Designing a Minibinder for a Bacterial Archease Domain

Target, a bacterial archease domain-containing protein: MKRYRVFDHTADLGIEVFGKTQADLFSRAALALFDLLVEGVDAQTTASTEARKLVIDGADSADLFVNFLREILYLFNGEGFLLTECRIAQIAERRLRADIRGRRYDARKDRVKTEIKAVTYHQAAVVQTARGWQGRVVFDV

Starting binder, 64 residues: MKTLRERLEELNRELRRLYIAFFEAGEDPGSEEARRLEEAKREYRRVSEELDRERRERERRRRR

Backbone model:
């Protein structure tokens, strides 16, 4: 799994993520979000997991990226869904379909590293480069 | 007047607090904590759908 790069601005937390394909970029960004959120997510791989399917729409690739990560964050915040696997089944400029797996977050056992309040549109970008795809997003913490 | 995006950000913060409260209360589906969490989840979905509708409408107008 390729690493993401953290950058920090005065009041926010930003990441840059790289993927060889657009699908790879989005899946890595979702997993990076959870690496920021919770310590040791993979340490409980024997726990029961739940599969879900997502369909996400956006006005362009950057909007799609923010909407996708926002839904992933919602699943954690509202449903206690700790993402463990993410496969982008289909992705285009304005829509994606993803197959995800996750386990139940346990507030007594799982330790939150970073309290992320929102995925923002500030500096959000998805660009294709000579080497692949790069995404940038800033979180409100 | 808050934008739909600002409202969604508030709801994310509220959902996290409400989920933790529900968990700490024993995850009882009949509890006040459960009721508040479910109300917030429904509002989140309503606002999210409205935001998506707004973006689709704006995109449709651009293509004309």
């Amino acid at each position: 799994m390729k690493r993401y790069r953290v950058f920090d601005h005065t009041a926010d937390l930003g990441i840059e993520v790289f993927g060889k394909t657009q699908a790879d970029l989005f899946s890595r960004a979702a997993l990076a979000l959870f690496d920021l959120l919770v310590e040791g997510v993979d340490a409980q791989t024997t726990a029961s997991t739940e599969a879900r399917k997502l369909v996400i729409d956006g006005a362009d690739s950057a909007d799609l990226f923010v909407n996708f990560l926002r839904e992933i964050l919602y699943l954690f915040n509202g449903e206690g869904f700790l993402l463990t696997e993410c496969r982008i089944a289909q992705i285009a400029e304005r829509r994606l379909r993803a197959d995800i797996r996750g386990r139940r977050y346990d507030a007594r056992k799982d330790r939150v590293k970073t309290e992320i309040k929102a995925v923002t549109y500030h500096q959000a970008a998805v660009v294709q480069t000579a080497r692949g795809w790069q995404g940038r997003v800033v979180f409100d913490v | 007047m808050k934008t739909l995006r600002e409202r969604l950000e508030e709801l994310n913060r509220e959902l996290r607090r409400l989920y933790i409260a529900f968990f700490e209360a024993g995850e009882d589906p009949g509890s006040e904590e459960a009721r508040r969490l479910e109300e917030a989840k429904r509002e989140y979905r309503r606002v999210s759908e409205e935001l998506d509708r707004e973006r689709r409408e704006r995109e449709r107008r651009r293509r004309r």

The binder laid two helices, joined by a loop, against the target. The site included a helical stretch of the target from D63 to E79, loop residues such as Y105, A107, E115 and Y121, and strand residues such as R104, K117 and D140.

All structures and binding effects described here were computed, and none was measured. Each design made one mutation in the parent, meaning the best design up to that point.

1. The first mutation was R to Q at position 13, in the first helix. The arginine had rested against target K117 and formed a salt bridge with D140. Predicted binding was better than the starting binder's, and this design became the parent. Q13 gave up the bridge but stayed against K117, which binder E9 now touched too. Removing a positive charge beside that lysine may have outweighed the lost pairing.

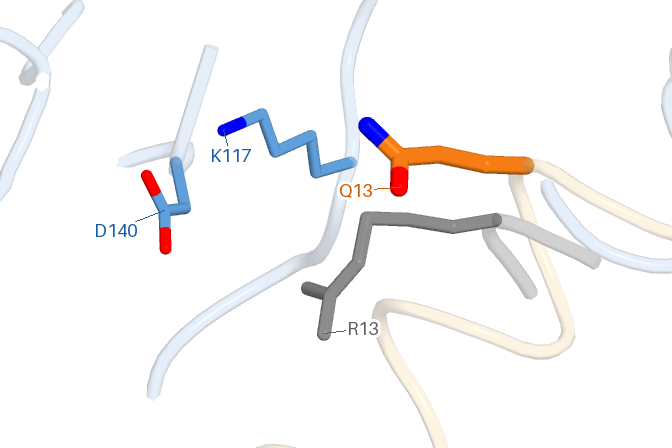
R to Q at position 13, with the old side chain gray, the new one orange, and target K117 and D140 blue. The close-ups each come from a single predicted structure, whose polar contacts are dashed; only those that persist from model to model count as bonds in the text.

2. Next came R to S at position 45, in the second helix, where the arginine paired with target E71 and lay against Y74. The design was predicted to bind more loosely than the parent. S45 made no lasting target contact, probably because serine is too short to reach either partner.

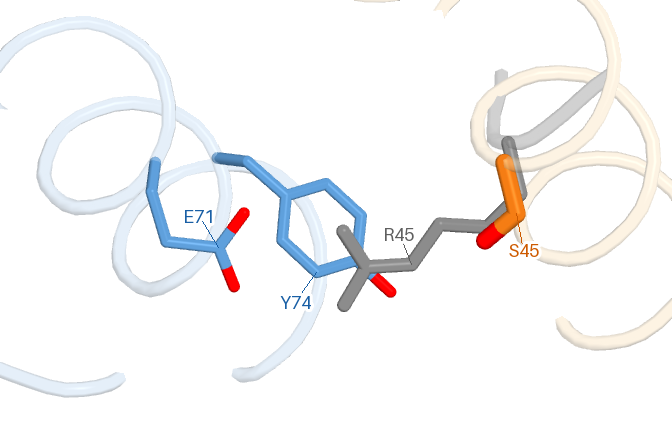
R to S at position 45, with target E71 and Y74.

3. R to L at position 45 replaced the same link to target E71 and Y74 with a hydrophobic side chain. The modelled association deteriorated sharply. L45 also found no steady partner, suggesting that hydrophobicity could not replace reach and charge. The contacts did not clearly explain why it fared worse than serine.

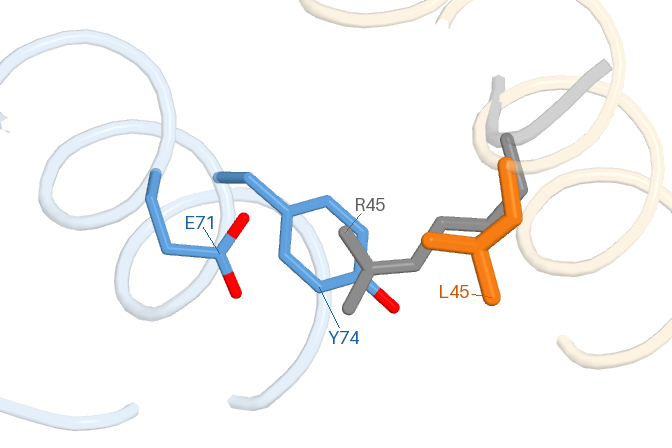
R to L at position 45, with target E71 and Y74.

4. R to G at position 16 removed a first-helix side chain that touched target V112 and formed a salt bridge with E115. Predicted affinity declined steeply, and the binder could not be placed reliably. Glycine cannot supply either contact, and its flexibility may also have weakened the helix.

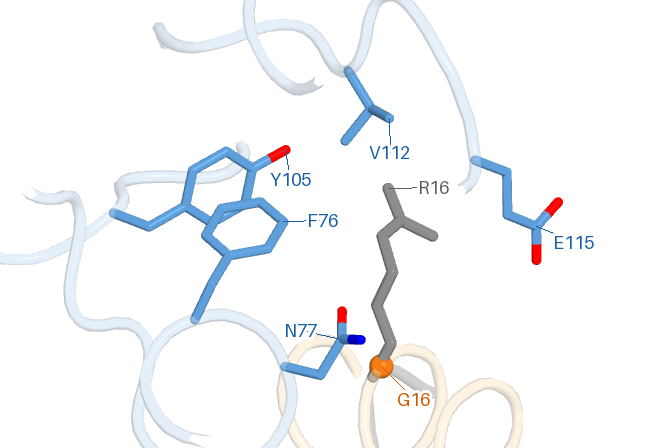
R to G at position 16, with target N77, V112 and E115.

5. R to L at position 55 changed a second-helix arginine that paired with target D63, hydrogen-bonded to N67 and Y121, and lay against Y121 near R70. The modelled complex appeared far less stable than the parent's, and its arrangement was uncertain. Leucine's inability to make those polar interactions was the likely cause.

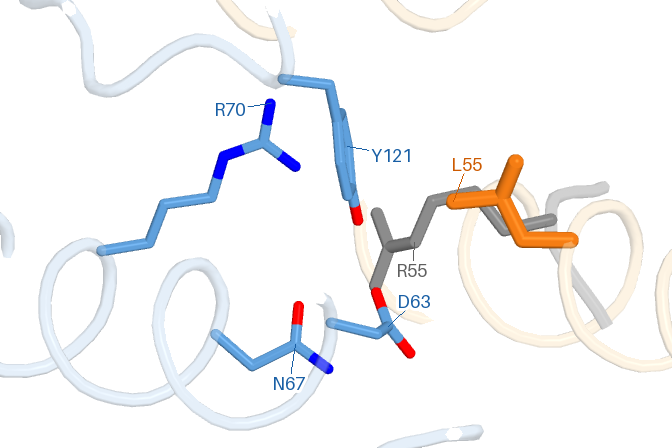
R to L at position 55, with target D63, N67, R70 and Y121.

6. Q to D at position 13 put an acid where glutamine had leaned on target K117. Predicted binding was worse than the parent's, even though D13 formed a salt bridge with K117. An exposed ion pair may gain little over contact with water, and aspartate suits a helix less well than glutamine.

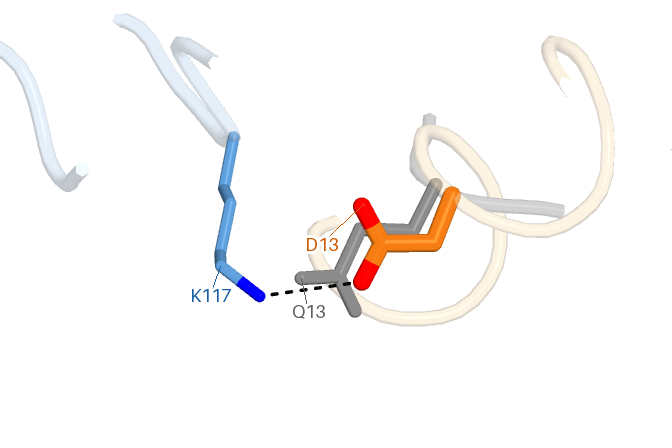
Q to D at position 13, with target K117.

7. R to N at position 45 substituted a small amide for the arginine that engaged target E71 and Y74. The binder was expected to hold the target much more loosely. N45 only grazed Y74 and made no link to E71, so polarity without length or charge seemed insufficient.

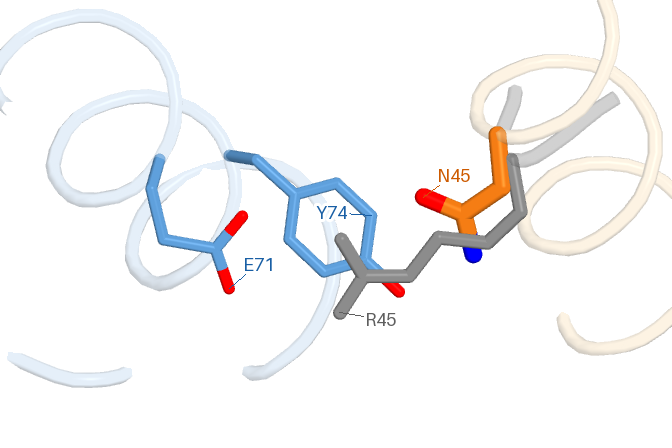
R to N at position 45, with target E71 and Y74.

8. Q to N at position 13 shortened the amide lying against target K117 by one carbon. The predicted association weakened. N13 scarcely reached K117, and binder E9 lost its contact with that lysine. Together with the aspartate result, this suggested that glutamine's length mattered.

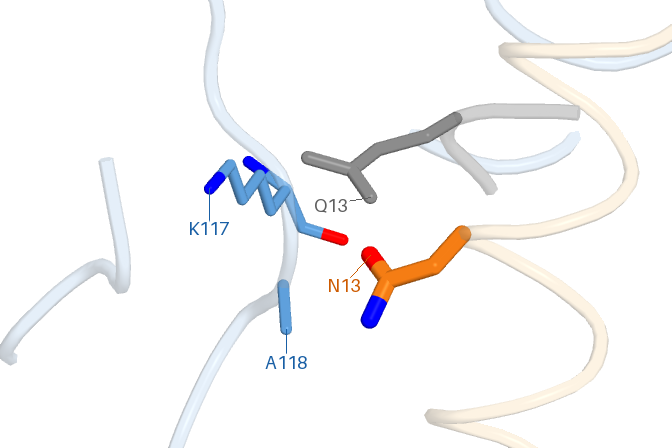
Q to N at position 13, with target K117 and A118.

9. N to E at position 12 altered a first-helix residue that hydrogen-bonded to target N77 and the backbone of K117. Computed affinity fell far below the parent's, with no dependable binding geometry. Asparagine both donates and accepts hydrogen bonds, whereas glutamate is longer, charged and only accepts them, so it probably could not fill this role.

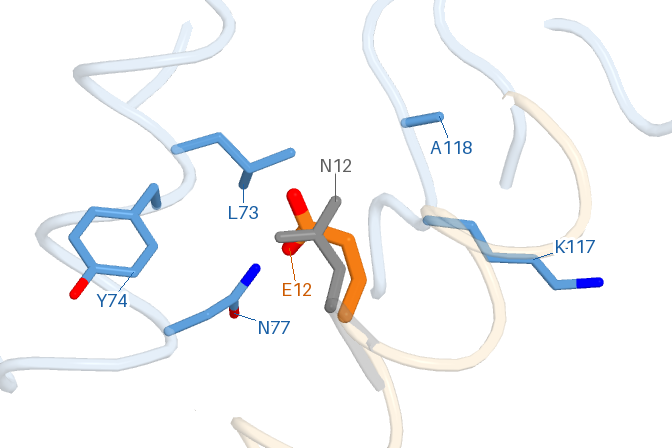
N to E at position 12, overlaid on the parent's pose, with target N77, K117 and A118.

10. R to F at position 45 offered an aromatic ring in place of arginine's contacts with target E71 and Y74. The complex was predicted to be much less stable, and the binder's placement was unresolved. A ring might in principle stack on Y74, but like the other replacements here it lacked the charge that E71 seemed to call for.

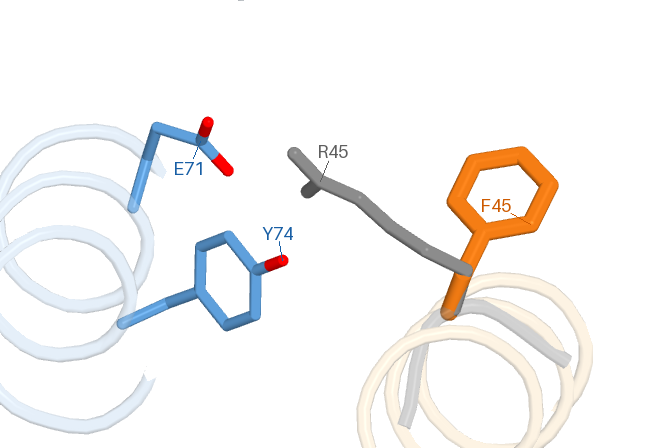
R to F at position 45, overlaid on the parent's pose, with target E71 and Y74.

11. F to Q at position 23, late in the first helix, replaced a ring resting on target D106, A107 and R108. Predicted binding was better than the parent's, and this design, which retained Q13, became the new parent. Q23 hydrogen-bonded to the backbone of target Y105 and A107. The loop's exposed polar backbone apparently suited an amide better than a hydrophobic ring.

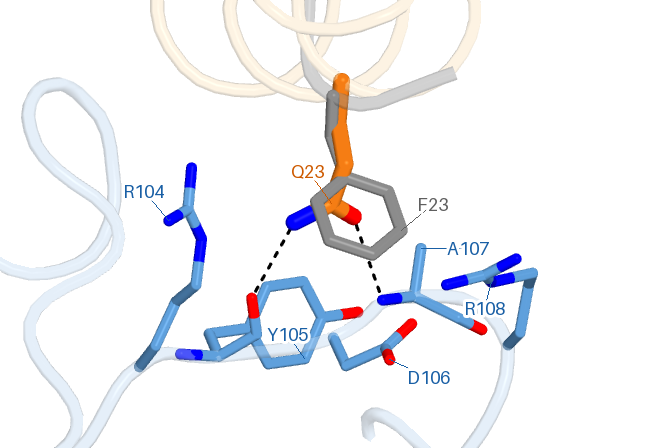
F to Q at position 23, with target Y105, D106, A107 and R108.

12. I to R at position 20 changed a first-helix residue that touched target A107. The design was predicted to bind far more loosely. R20 still touched A107, but binder K41 shifted from target E79 to G78, and binder R55 lay less closely against D63. A long, charged side chain may have disturbed the fit, though the local contact did not explain so large a loss.

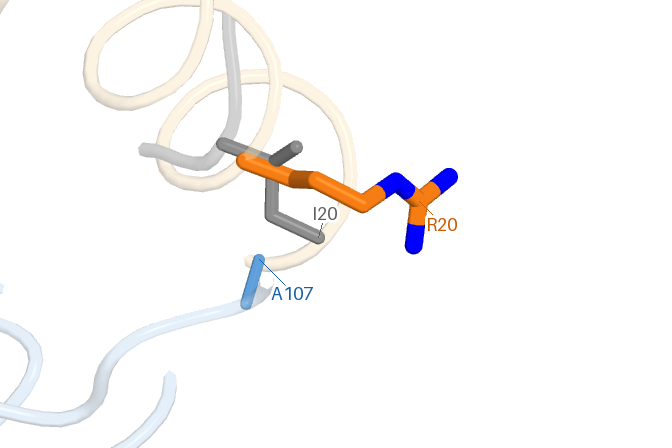
I to R at position 20, with target A107.

13. L to T at position 15 changed a first-helix leucine nestled against target Y74, N77 and G78. The computed association deteriorated greatly. Of those partners, T15 kept only Y74. The smaller, more polar threonine probably left this patch underfilled, and its branched shape is also less favorable in a helix.

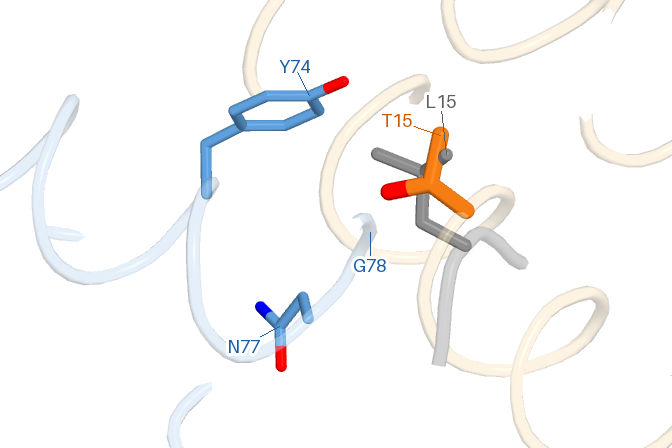
L to T at position 15, with target Y74, N77 and G78.

14. R to S at position 55 shortened the side chain that, in this parent, lay against target D63 and Y121 and formed a salt bridge with D63. Predicted affinity declined. S55 merely brushed target A59, D63 and Y121. As with leucine, losing the bridge was a likely cause, though the drop was milder here.

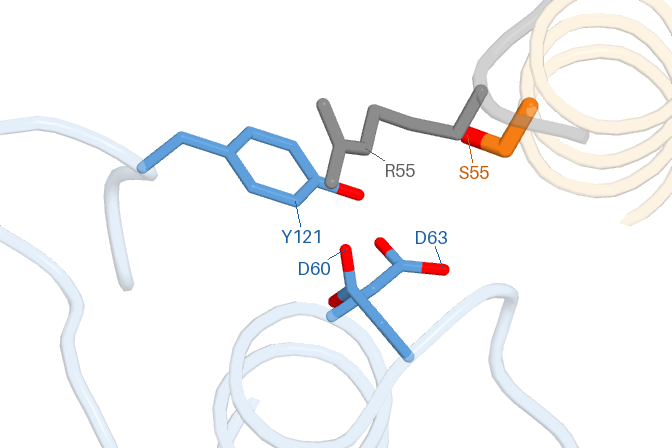
R to S at position 55, with target D60, D63 and Y121.

15. E to K at position 27 reversed the charge of a binder loop residue paired with target R104. The modelled complex appeared less stable than the parent's. K27 placed a positive charge near R104, presumably turning attraction into repulsion.

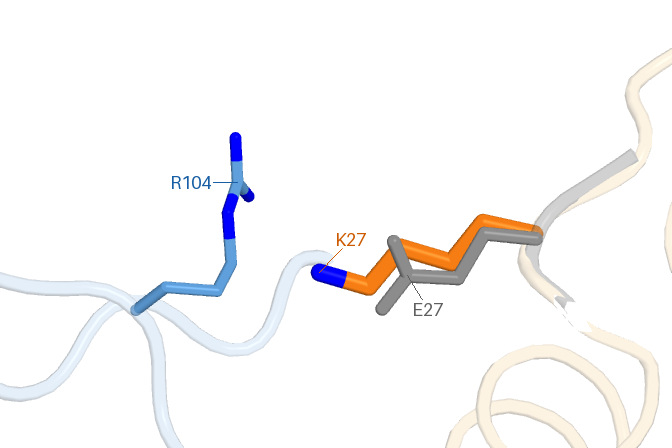
E to K at position 27, with target R104.

16. K to L at position 41 replaced a second-helix lysine lying against target Y74 and E79. Predicted binding was far worse, and no trustworthy complex emerged. Lysine can set its hydrocarbon stem against a ring while holding its charge near an acid, and leucine likely failed to serve both purposes.

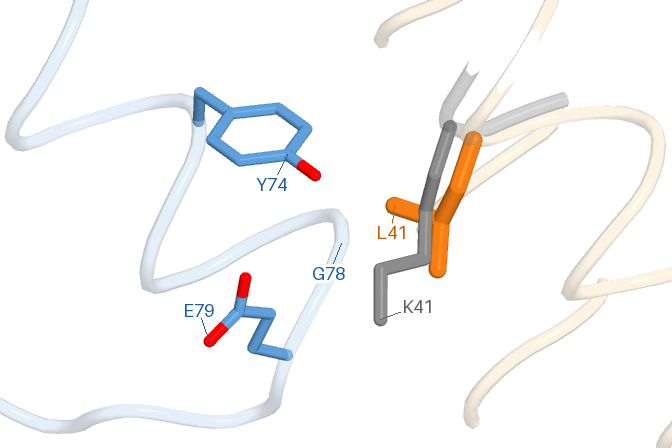
K to L at position 41, with target Y74, G78 and E79.

17. S to Y at position 48 enlarged a second-helix residue that hydrogen-bonded to target R70. Binding was predicted to be looser than the parent's. Y48 lost that bond and only skimmed target N67 and R70. The large ring probably could not put its hydroxyl where serine's had been.

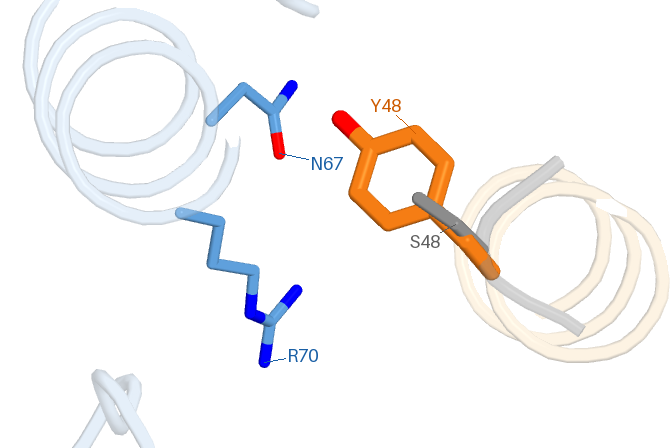
S to Y at position 48, with target N67 and R70.

18. R to E at position 5 reversed a charge early in the first helix, where the parent's arginine had no steady target contact. The predicted association improved, and the mutation was kept. E5 settled against target Y121. Since R5 had been near target R70 in the starting design, relief of repulsion may also have helped.

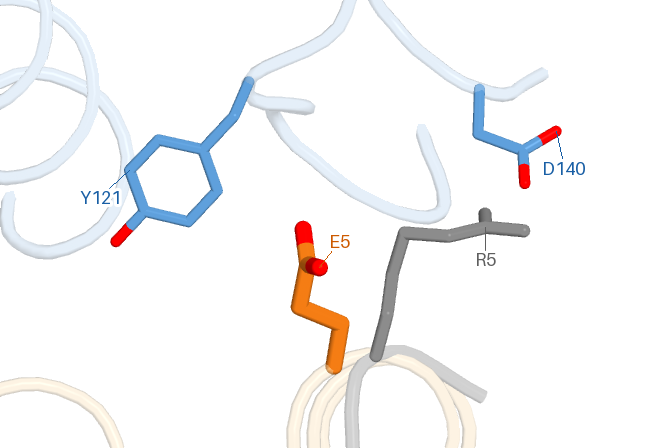
R to E at position 5, with target Y121 and D140.

The best design overall carried E5, Q13 and Q23. It was predicted to bind far better than the starting binder, and its interface was modelled with confidence.

Final binder: MKTLEERLEELNQELRRLYIAFQEAGEDPGSEEARRLEEAKREYRRVSEELDRERRERERRRRR

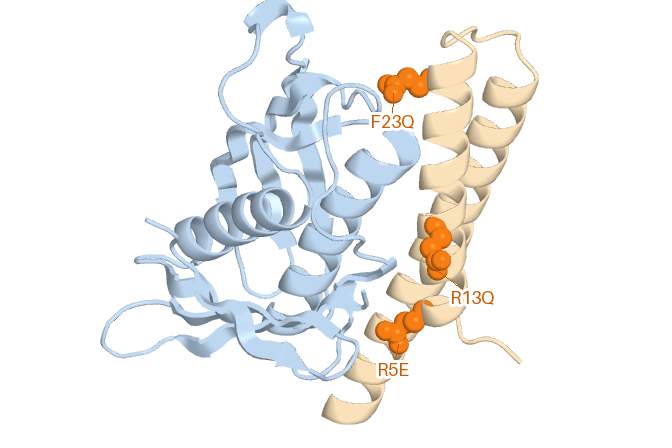
The final complex, with the target pale blue, the binder pale orange, and the side chains changed from the start as orange spheres.

For this target, the predictions favored a first helix with binder L15 filling the patch at target Y74, N77 and G78, binder N12 hydrogen-bonding to target N77 and the K117 backbone, and binder R16 pairing with target E115. They preferred glutamine at position 13, beside target K117, and at position 23, facing the backbone of target Y105 and A107. Isoleucine was favored over arginine at position 20, and glutamate over a positive residue at position 5, by target Y121, and at position 27, opposite target R104.

On the second helix, the predictions favored long, positive side chains facing the target's acids: K41 for E79, R45 for E71 and R55 for D63, with the first two also covering target Y74. Position 48 did better with a small hydroxyl side chain bonding to target R70.

They argued against swapping those positive residues for short or hydrophobic ones, shrinking positions 13, 15 or 16, adding bulk at 48, or putting an acid at 12. Nor was a salt bridge a guarantee of better predicted binding: at position 13, neutral glutamine outperformed both charged residues that formed one.